# Nanobody substitutions against a DUF721 domain-containing protein from Bacteroidales

Target sequence: MKRFNTEGISDILGKFLREEGLEIPLLEHRALRAWPEVMGQAIARYTSDLRIRNGILYVKVSSAPLRQNLQMAHKSIADKINNHVGSHVLTDVRMV

Starting nanobody binder, numbered sequentially rather than by an antibody scheme: EVQLVESGGGLVQAGGSLRLSCVASGITSSLDVVAWYRQPPGNERDWVATIQSNGSLYADSVKGRFTVSRDNAKNTLYLQMNSLEPEDTATYYCWDVLRGIWGQGTLVTVSS

Co-folded model of the target and the binder:
Amino acid sequence: MKRFNTEGISDILGKFLREEGLEIPLLEHRALRAWPEVMGQAIARYTSDLRIRNGILYVKVSSAPLRQNLQMAHKSIADKINNHVGSHVLTDVRMV
Amino acid sequence: EVQLVESGGGLVQAGGSLRLSCVASGITSSLDVVAWYRQPPGNERDWVATIQSNGSLYADSVKGRFTVSRDNAKNTLYLQMNSLEPEDTATYYCWDVLRGIWGQGTLVTVSS
Repeated sequence: MKRFNTEGISDILGKFLREEGLEIPLLEHRALRAWPEVMGQAIARYTSDLRIRNGILYVKVSSAPLRQNLQMAHKSIADKINNHVGSHVLTDVRMV
Repeated sequence: EVQLVESGGGLVQAGGSLRLSCVASGITSSLDVVAWYRQPPGNERDWVATIQSNGSLYADSVKGRFTVSRDNAKNTLYLQMNSLEPEDTATYYCWDVLRGIWGQGTLVTVSS
């Protein structure tokens, strides 16, 4: 019995990750790693405790003026991270 | 002490362009995170854009029309405003986000 498979290795890997429930955690990990690359070193110095819950990235910001500024930009930040990852991982970003 | 001074405001017709400057003095290091805000007449101050070393962020209302840039040699930040609309009429402020220091503002009036 012959099995014909025209799917590429990346397609097979993608299906496997979804079936094992690993795709979303992997994408979230990529989004967390994207933060310093997207936001830059100046902002990254003042941010910590990055966590994703239900598609929302929560970021602790140690400077109150910076926190206010970043919260105003939350949509732009979510878009930049999603573009960097190449997938719609985040629905929102919230500063705490 | 650190001070920020905005300049370049004025009267411009709709569709026109204007470049605002924000000059920082009294600092011993470069500006890391600077934002532009604007306050329309009779309204609250609104965020416009933020610039940092690795990129910039824009409010949806100005995306594609406004560009922030910097000249580190002059400790100067710029806001290039193109395709101006009457709704862009406001006093524009720069803000050193990490130091919490505001400039005095520069008035931009866009006539129809």

All structures and outcomes below are computational predictions for the binding interface, not measurements.

## Hydrophobic contacts of the three CDRs

Round 1 introduces Leu57Ile and Tyr58Phe into CDR2 of the starting binder, the first reference. Leu57 lies against target Ala73, Ser76, Ile77 and Lys80, while Tyr58 grazes Ser76. The pair is predicted to weaken binding. No reliable pose emerges, so neither the altered branching nor the missing hydroxyl can be singled out.

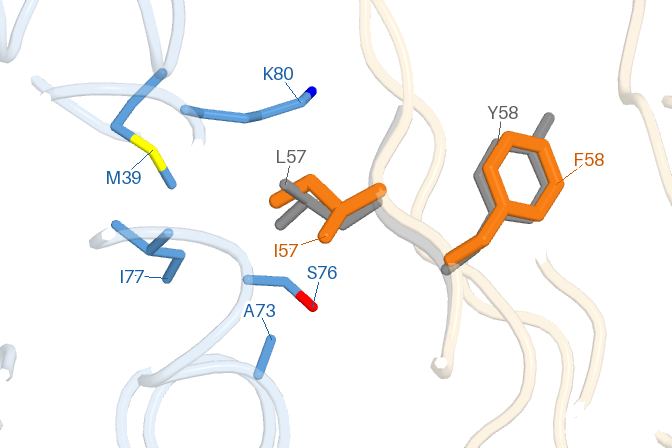
Leu57Ile and Tyr58Phe near target Ala73, Ser76 and Ile77, with old side chains gray, new ones orange and target residues blue. Each close-up shows one of several predicted models, with close polar atoms joined by dashes; the text follows the consensus of the predictions, so the two can differ.

Round 2 combines Val33Ile in CDR1 with Leu98Val in CDR3. Val33 rests on target Ile43, and Leu98 on Tyr46 and Leu66. In the model, this mutant looks like a step backward. Its placement is uncertain, but these hydrophobic contacts may be sensitive to side-chain size.

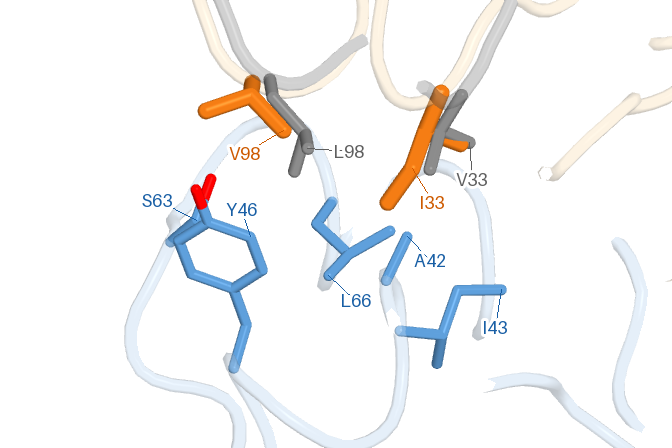
Val33Ile and Leu98Val near target Ile43, Tyr46 and Leu66.

## CDR2 around target Met39 and Lys80

Round 3 makes Gln52Leu and Asn54Asp. Gln52 packs against target Met39 and hydrogen-bonds to its backbone, and Asn54 contacts Gly40. Binding is expected to increase greatly, and this variant becomes the reference. Leu52 keeps the Met39 packing without the hydrogen bond, while Asp54 only brushes target Val38. A nonpolar partner plausibly suits the methionine, although the two effects are not separated.

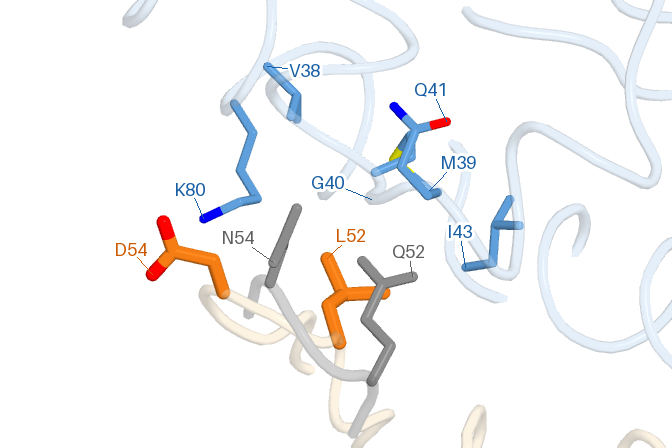
Gln52Leu and Asn54Asp near target Val38, Met39 and Gly40.

Round 4 pairs Gly55Phe with Gly100Gln in CDR3. Gly55 skims target Lys80, and Gly100 has no consistent contact. The substitutions lower predicted binding. Phe55 reaches target Met39 and Lys80, and Gln100 reaches Pro65. However, Leu52 loses Met39, and the salt bridge from binder Lys63 to target Asp79 disappears. The new ring may compete with Leu52 for the methionine.

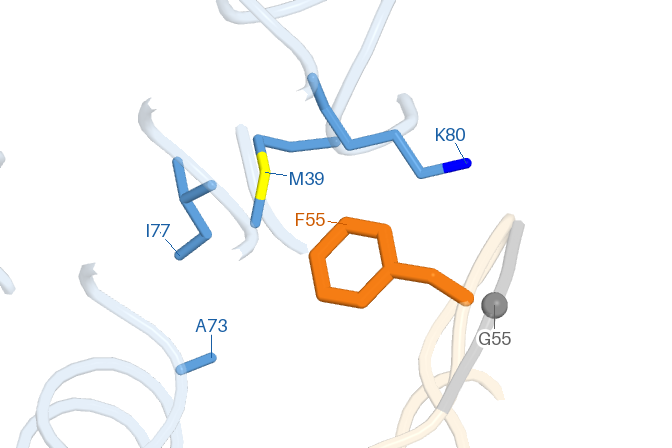
Gly55Phe near target Met39, Ile77 and Lys80, with the old binder superposed on the new pose.

Round 5 tests Ser53Lys and Leu57Phe. Ser53 lightly touches target Gly40, and Leu57 covers Ala73, Ser76, Ile77 and Lys80. The mutant is modelled as a setback. Lys53 finds no stable partner, Phe57 adds target Met39, and Leu52 gains Ile43. The binder loses both the Lys63 salt bridge and a hydrogen bond from its Tyr58 backbone to target Ser76, suggesting that extra bulk disturbs nearby polar contacts.

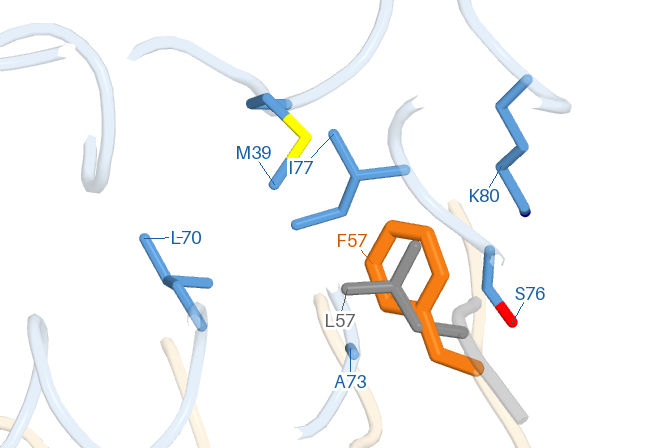
Leu57Phe near target Met39, Ala73, Ser76, Ile77 and Lys80.

Round 6 combines Gly55Phe and Leu57Phe, replacing two residues that both touch target Lys80, the glycine only marginally. Binding is expected to fall below the reference. Phe55 meets target Val38 and Lys80, Phe57 keeps the leucine's partners, and Leu52 gains Ile43. The same two polar links break as in round 5, which points tentatively to the shared Phe57.

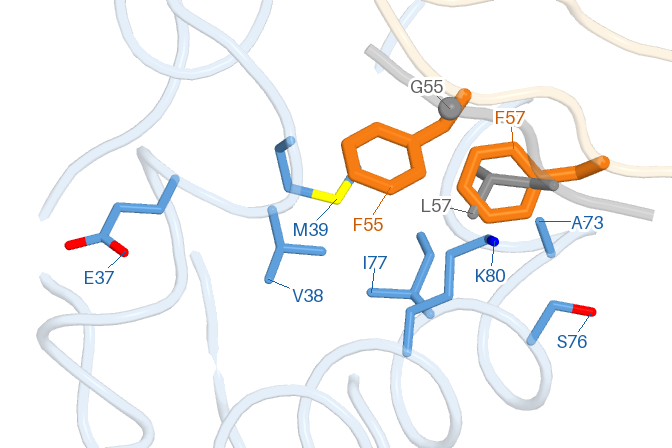
Gly55Phe and Leu57Phe near target Val38, Ser76, Ile77 and Lys80.

## Contacts with target Ala42 and the surrounding helices

Round 7 introduces Asp32Glu in CDR1 and Leu52Asn. Asp32 sits against target Ala42, and Leu52 against Met39. These substitutions make predicted binding much weaker. No dependable pose is available, but a short polar residue at 52 could be a poor match for the methionine.

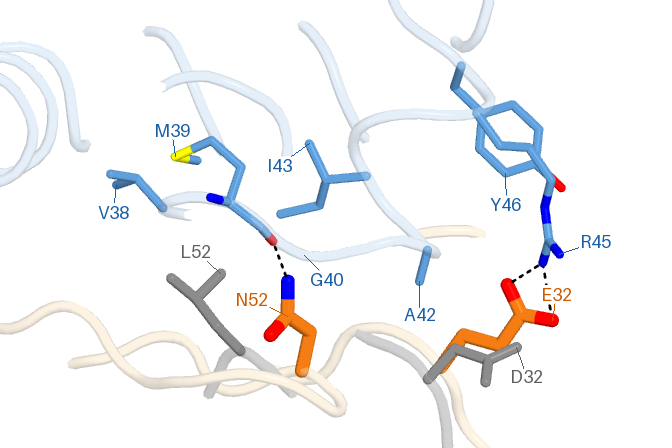
Asp32Glu and Leu52Asn near target Met39, Ala42 and Ile43.

Round 8 pairs Leu57Phe with Val97Tyr in CDR3. Leu57 occupies its site beside target Ile77, and Val97 contacts Leu66 and Asn69. The mutant looks like a large step backward in the prediction and cannot be placed confidently. Because Phe57 allows a pose in rounds 5 and 6, crowding by Tyr97 is a possible cause.

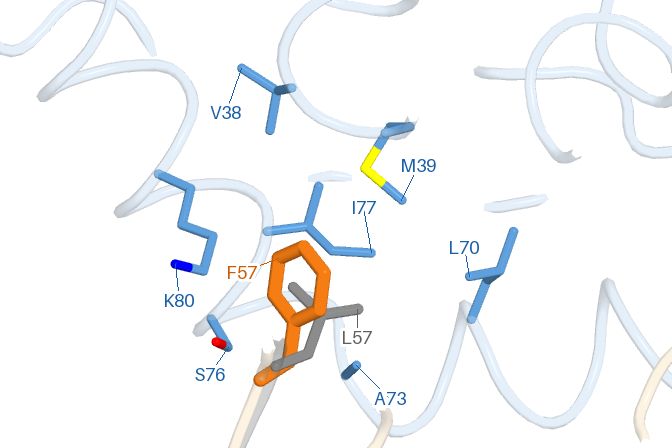
Leu57Phe near target Ala73, Ser76, Ile77 and Lys80.

Round 9 makes Asp32Ile and Leu57Lys, at the contacts with target Ala42 and the Ala73 to Lys80 stretch, respectively. Binding is expected to drop sharply. The pose is again unresolved. Lys57 would bring positive charge near target Ile77 and Lys80, which may be unfavorable, but Ile32 could also contribute.

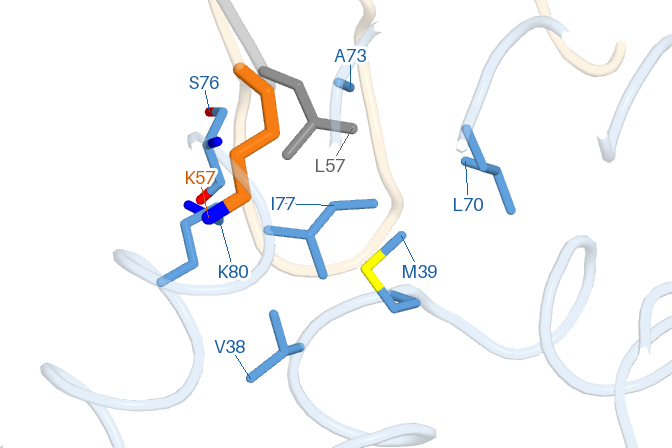
Leu57Lys near target Ile77 and Lys80, with the variant superposed on the reference pose.

## CDR2 and the CDR3 contacts near target Pro65

Round 10 tests Leu52Phe and Asp54Ile. Leu52 contacts target Met39, while Asp54 has only a glancing contact with Val38. The pair strengthens predicted binding and is carried forward in the new reference. Phe52 spans target Met39 and Ile43, Ile54 lies on Met39 and Gly40, and binder Thr50 gains packing against target Asn69. Fuller coverage of this nonpolar patch probably helps.

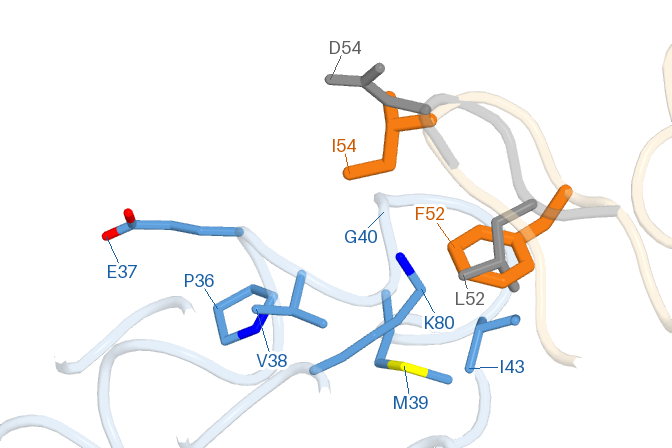
Leu52Phe and Asp54Ile near target Met39, Gly40 and Ile43.

Round 11 applies Gly55Phe and Gly100Gln to this reference, where neither glycine has a steady contact. The mutant is modelled as a major setback. Phe55 meets target Met39, Ile77 and Lys80, and Gln100 meets Pro65, but the pose shifts. Phe52 gains target Leu70, yet both it and Ile54 lose Met39, and binder Trp47 loses target Ala73. The added ring appears to displace its neighbors.

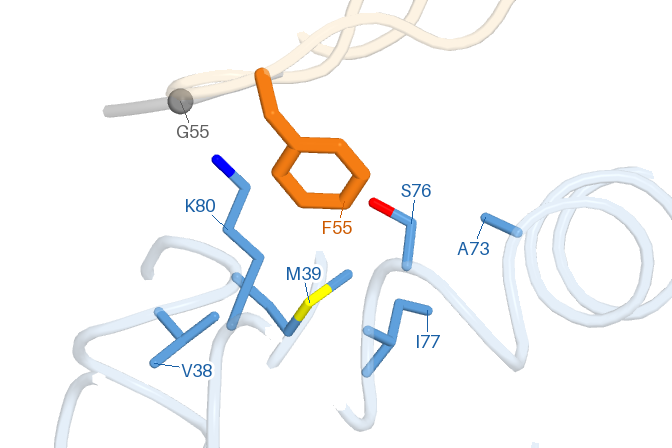
Gly55Phe near target Met39, Ile77 and Lys80.

Round 12 combines Leu57Phe and Gly100Gln. Leu57 holds its four target partners, and Gly100 has none. Binding is expected to fall far below the reference. Gln100 touches target Pro65 and Phe52 gains Leu70, but Phe57 loses Ile77. The binder's Thr50 packing and Lys63 salt bridge also go, suggesting that the ring fits less well than leucine.

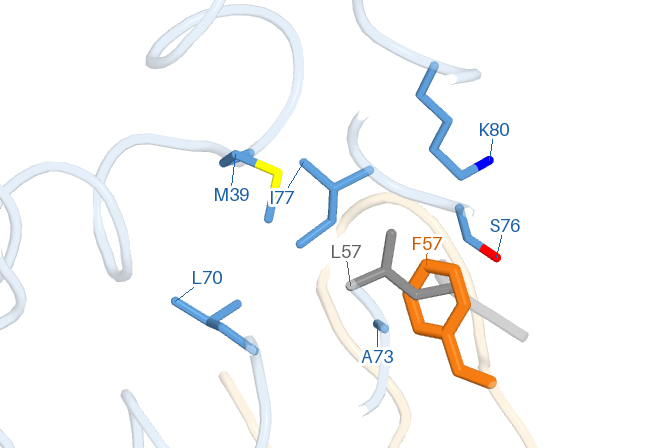
Leu57Phe near target Ala73, Ser76, Ile77 and Lys80.

Round 13 introduces Ile54Lys and Leu57Met. Ile54 covers target Met39 and Gly40, and Leu57 extends from Ala73 to Lys80. The substitutions greatly weaken predicted binding. Lys54 retains both contacts and adds target Val38, whereas Met57 misses Lys80 and the binder's Lys63 salt bridge is lost. These modest differences do not readily explain so large a decline.

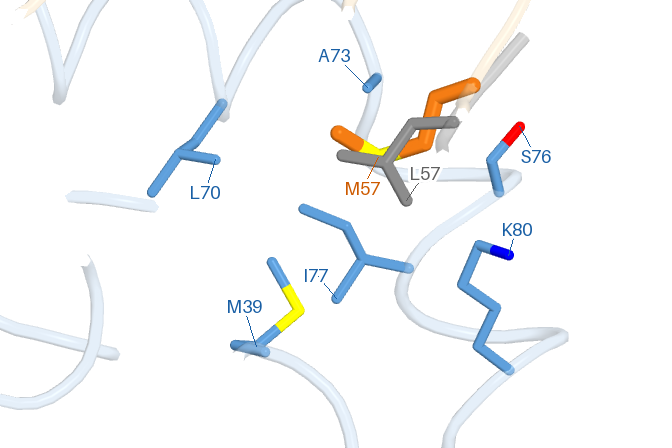
Leu57Met near target Ala73, Ser76, Ile77 and Lys80.

Round 14 pairs Gly55Phe with Val97Gly. Gly55 has no regular partner, and Val97 rests on target Leu66 and Asn69. Computationally, the mutant looks much worse. Gly97 trades that packing for a backbone-to-backbone hydrogen bond with Leu66. Phe55 contacts target Val38, Met39 and Lys80, and Phe52 gains Leu70, but Ile54 loses both partners and Trp47 loses Ala73. Disrupted packing at both loops is a likely cause.

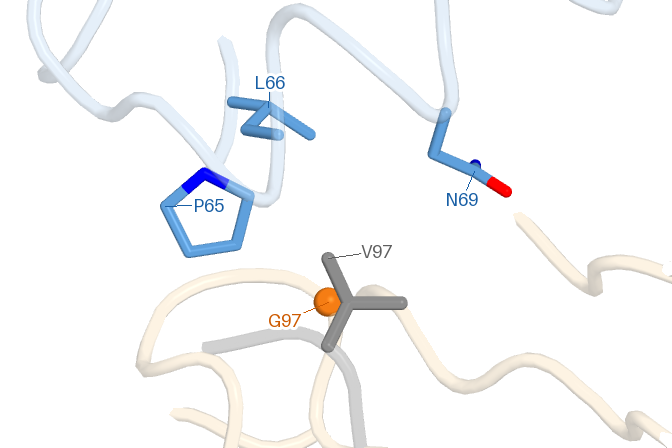
Val97Gly near target Pro65, Leu66 and Asn69.

Round 15 makes Gly55Phe and Leu57Phe, replacing a glycine with no steady contact and the leucine beside target Ile77. Binding is expected to decrease steeply. Phe55 takes target Met39, Ile77 and Lys80, leaving Phe57 on Met72 and Ala73. Ile54 loses both contacts and Thr50 its packing, consistent with an overcrowded CDR2.

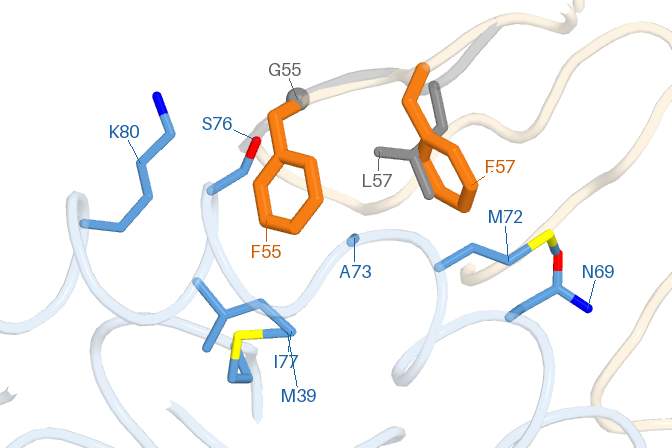
Gly55Phe and Leu57Phe near target Met39, Met72, Ala73 and Ile77, with the old binder superposed on the new pose.

Round 16 tests Ile54Asn and Gly100Ser. Ile54 lies on target Met39 and Gly40, while Gly100 lacks a consistent contact. The pair improves predicted binding and becomes the reference. Asn54 preserves both contacts and hydrogen-bonds to the backbone of target Glu37, and Ser100 packs against Pro65. Together these gains may outweigh the loss of the binder's Tyr58 backbone bond to target Ser76.

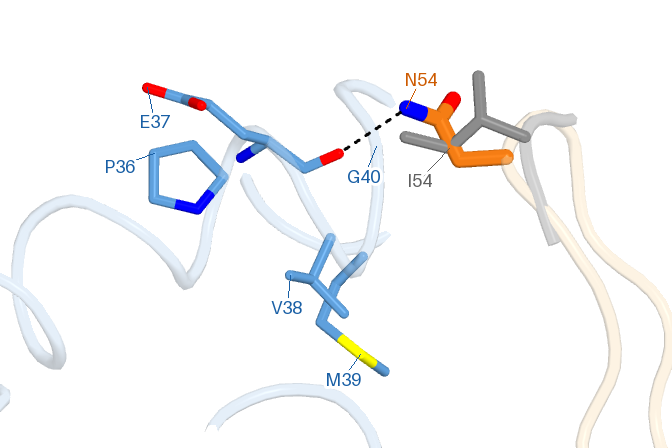
Ile54Asn near target Glu37, Met39 and Gly40.

## The interface as a whole

The round 16 variant is the best overall and is predicted to bind far better than the start, with moderate confidence in its interface. Because position 54 returns to asparagine, its net substitutions are only Gln52Phe and Gly100Ser.

Final sequence: EVQLVESGGGLVQAGGSLRLSCVASGITSSLDVVAWYRQPPGNERDWVATIFSNGSLYADSVKGRFTVSRDNAKNTLYLQMNSLEPEDTATYYCWDVLRSIWGQGTLVTVSS

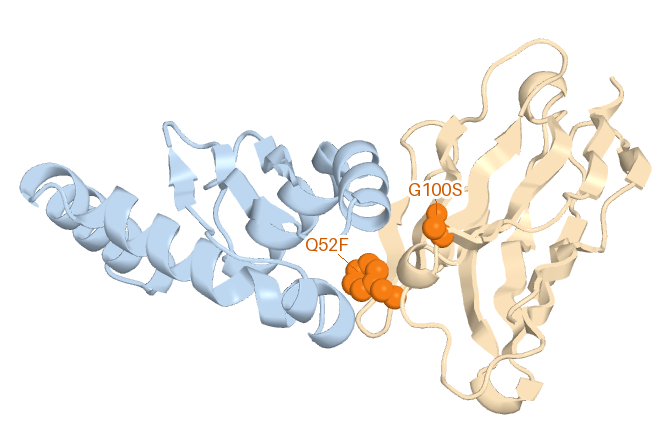
The final complex, with the target pale blue, the binder pale orange and side chains that differ from the start as orange spheres.

The predictions favor a hydrophobic residue at binder position 52, ideally phenylalanine among those tried, to cover target Met39 and Ile43. They favor leucine at 57 against target Ala73, Ser76, Ile77 and Lys80. Asparagine at 54, bonding to the target's Glu37 backbone, and a small serine at 100, beside Pro65, are favored as a pair.

The retained nonpolar contacts place binder Val33 on target Ile43, Trp47 on Met72 and Ala73, Trp95 on Pro65, Val97 on Leu66 and Asn69, and Leu98 on Tyr46 and Leu66. Binder Asp32 rests on target Ala42. Polar support comes from binder Tyr37 and Thr50 bonding to target Asn69, the Ser56 backbone bonding to Lys80, and Asp60 forming a salt bridge with Lys75.

The predictions disfavor variants with phenylalanine at 55, with isoleucine, phenylalanine, lysine or methionine at 57, or with tyrosine or glycine at 97. Each was tested alongside another substitution, so individual blame remains an inference. Added bulk tends to fare poorly in these models when its new contacts cost existing ones.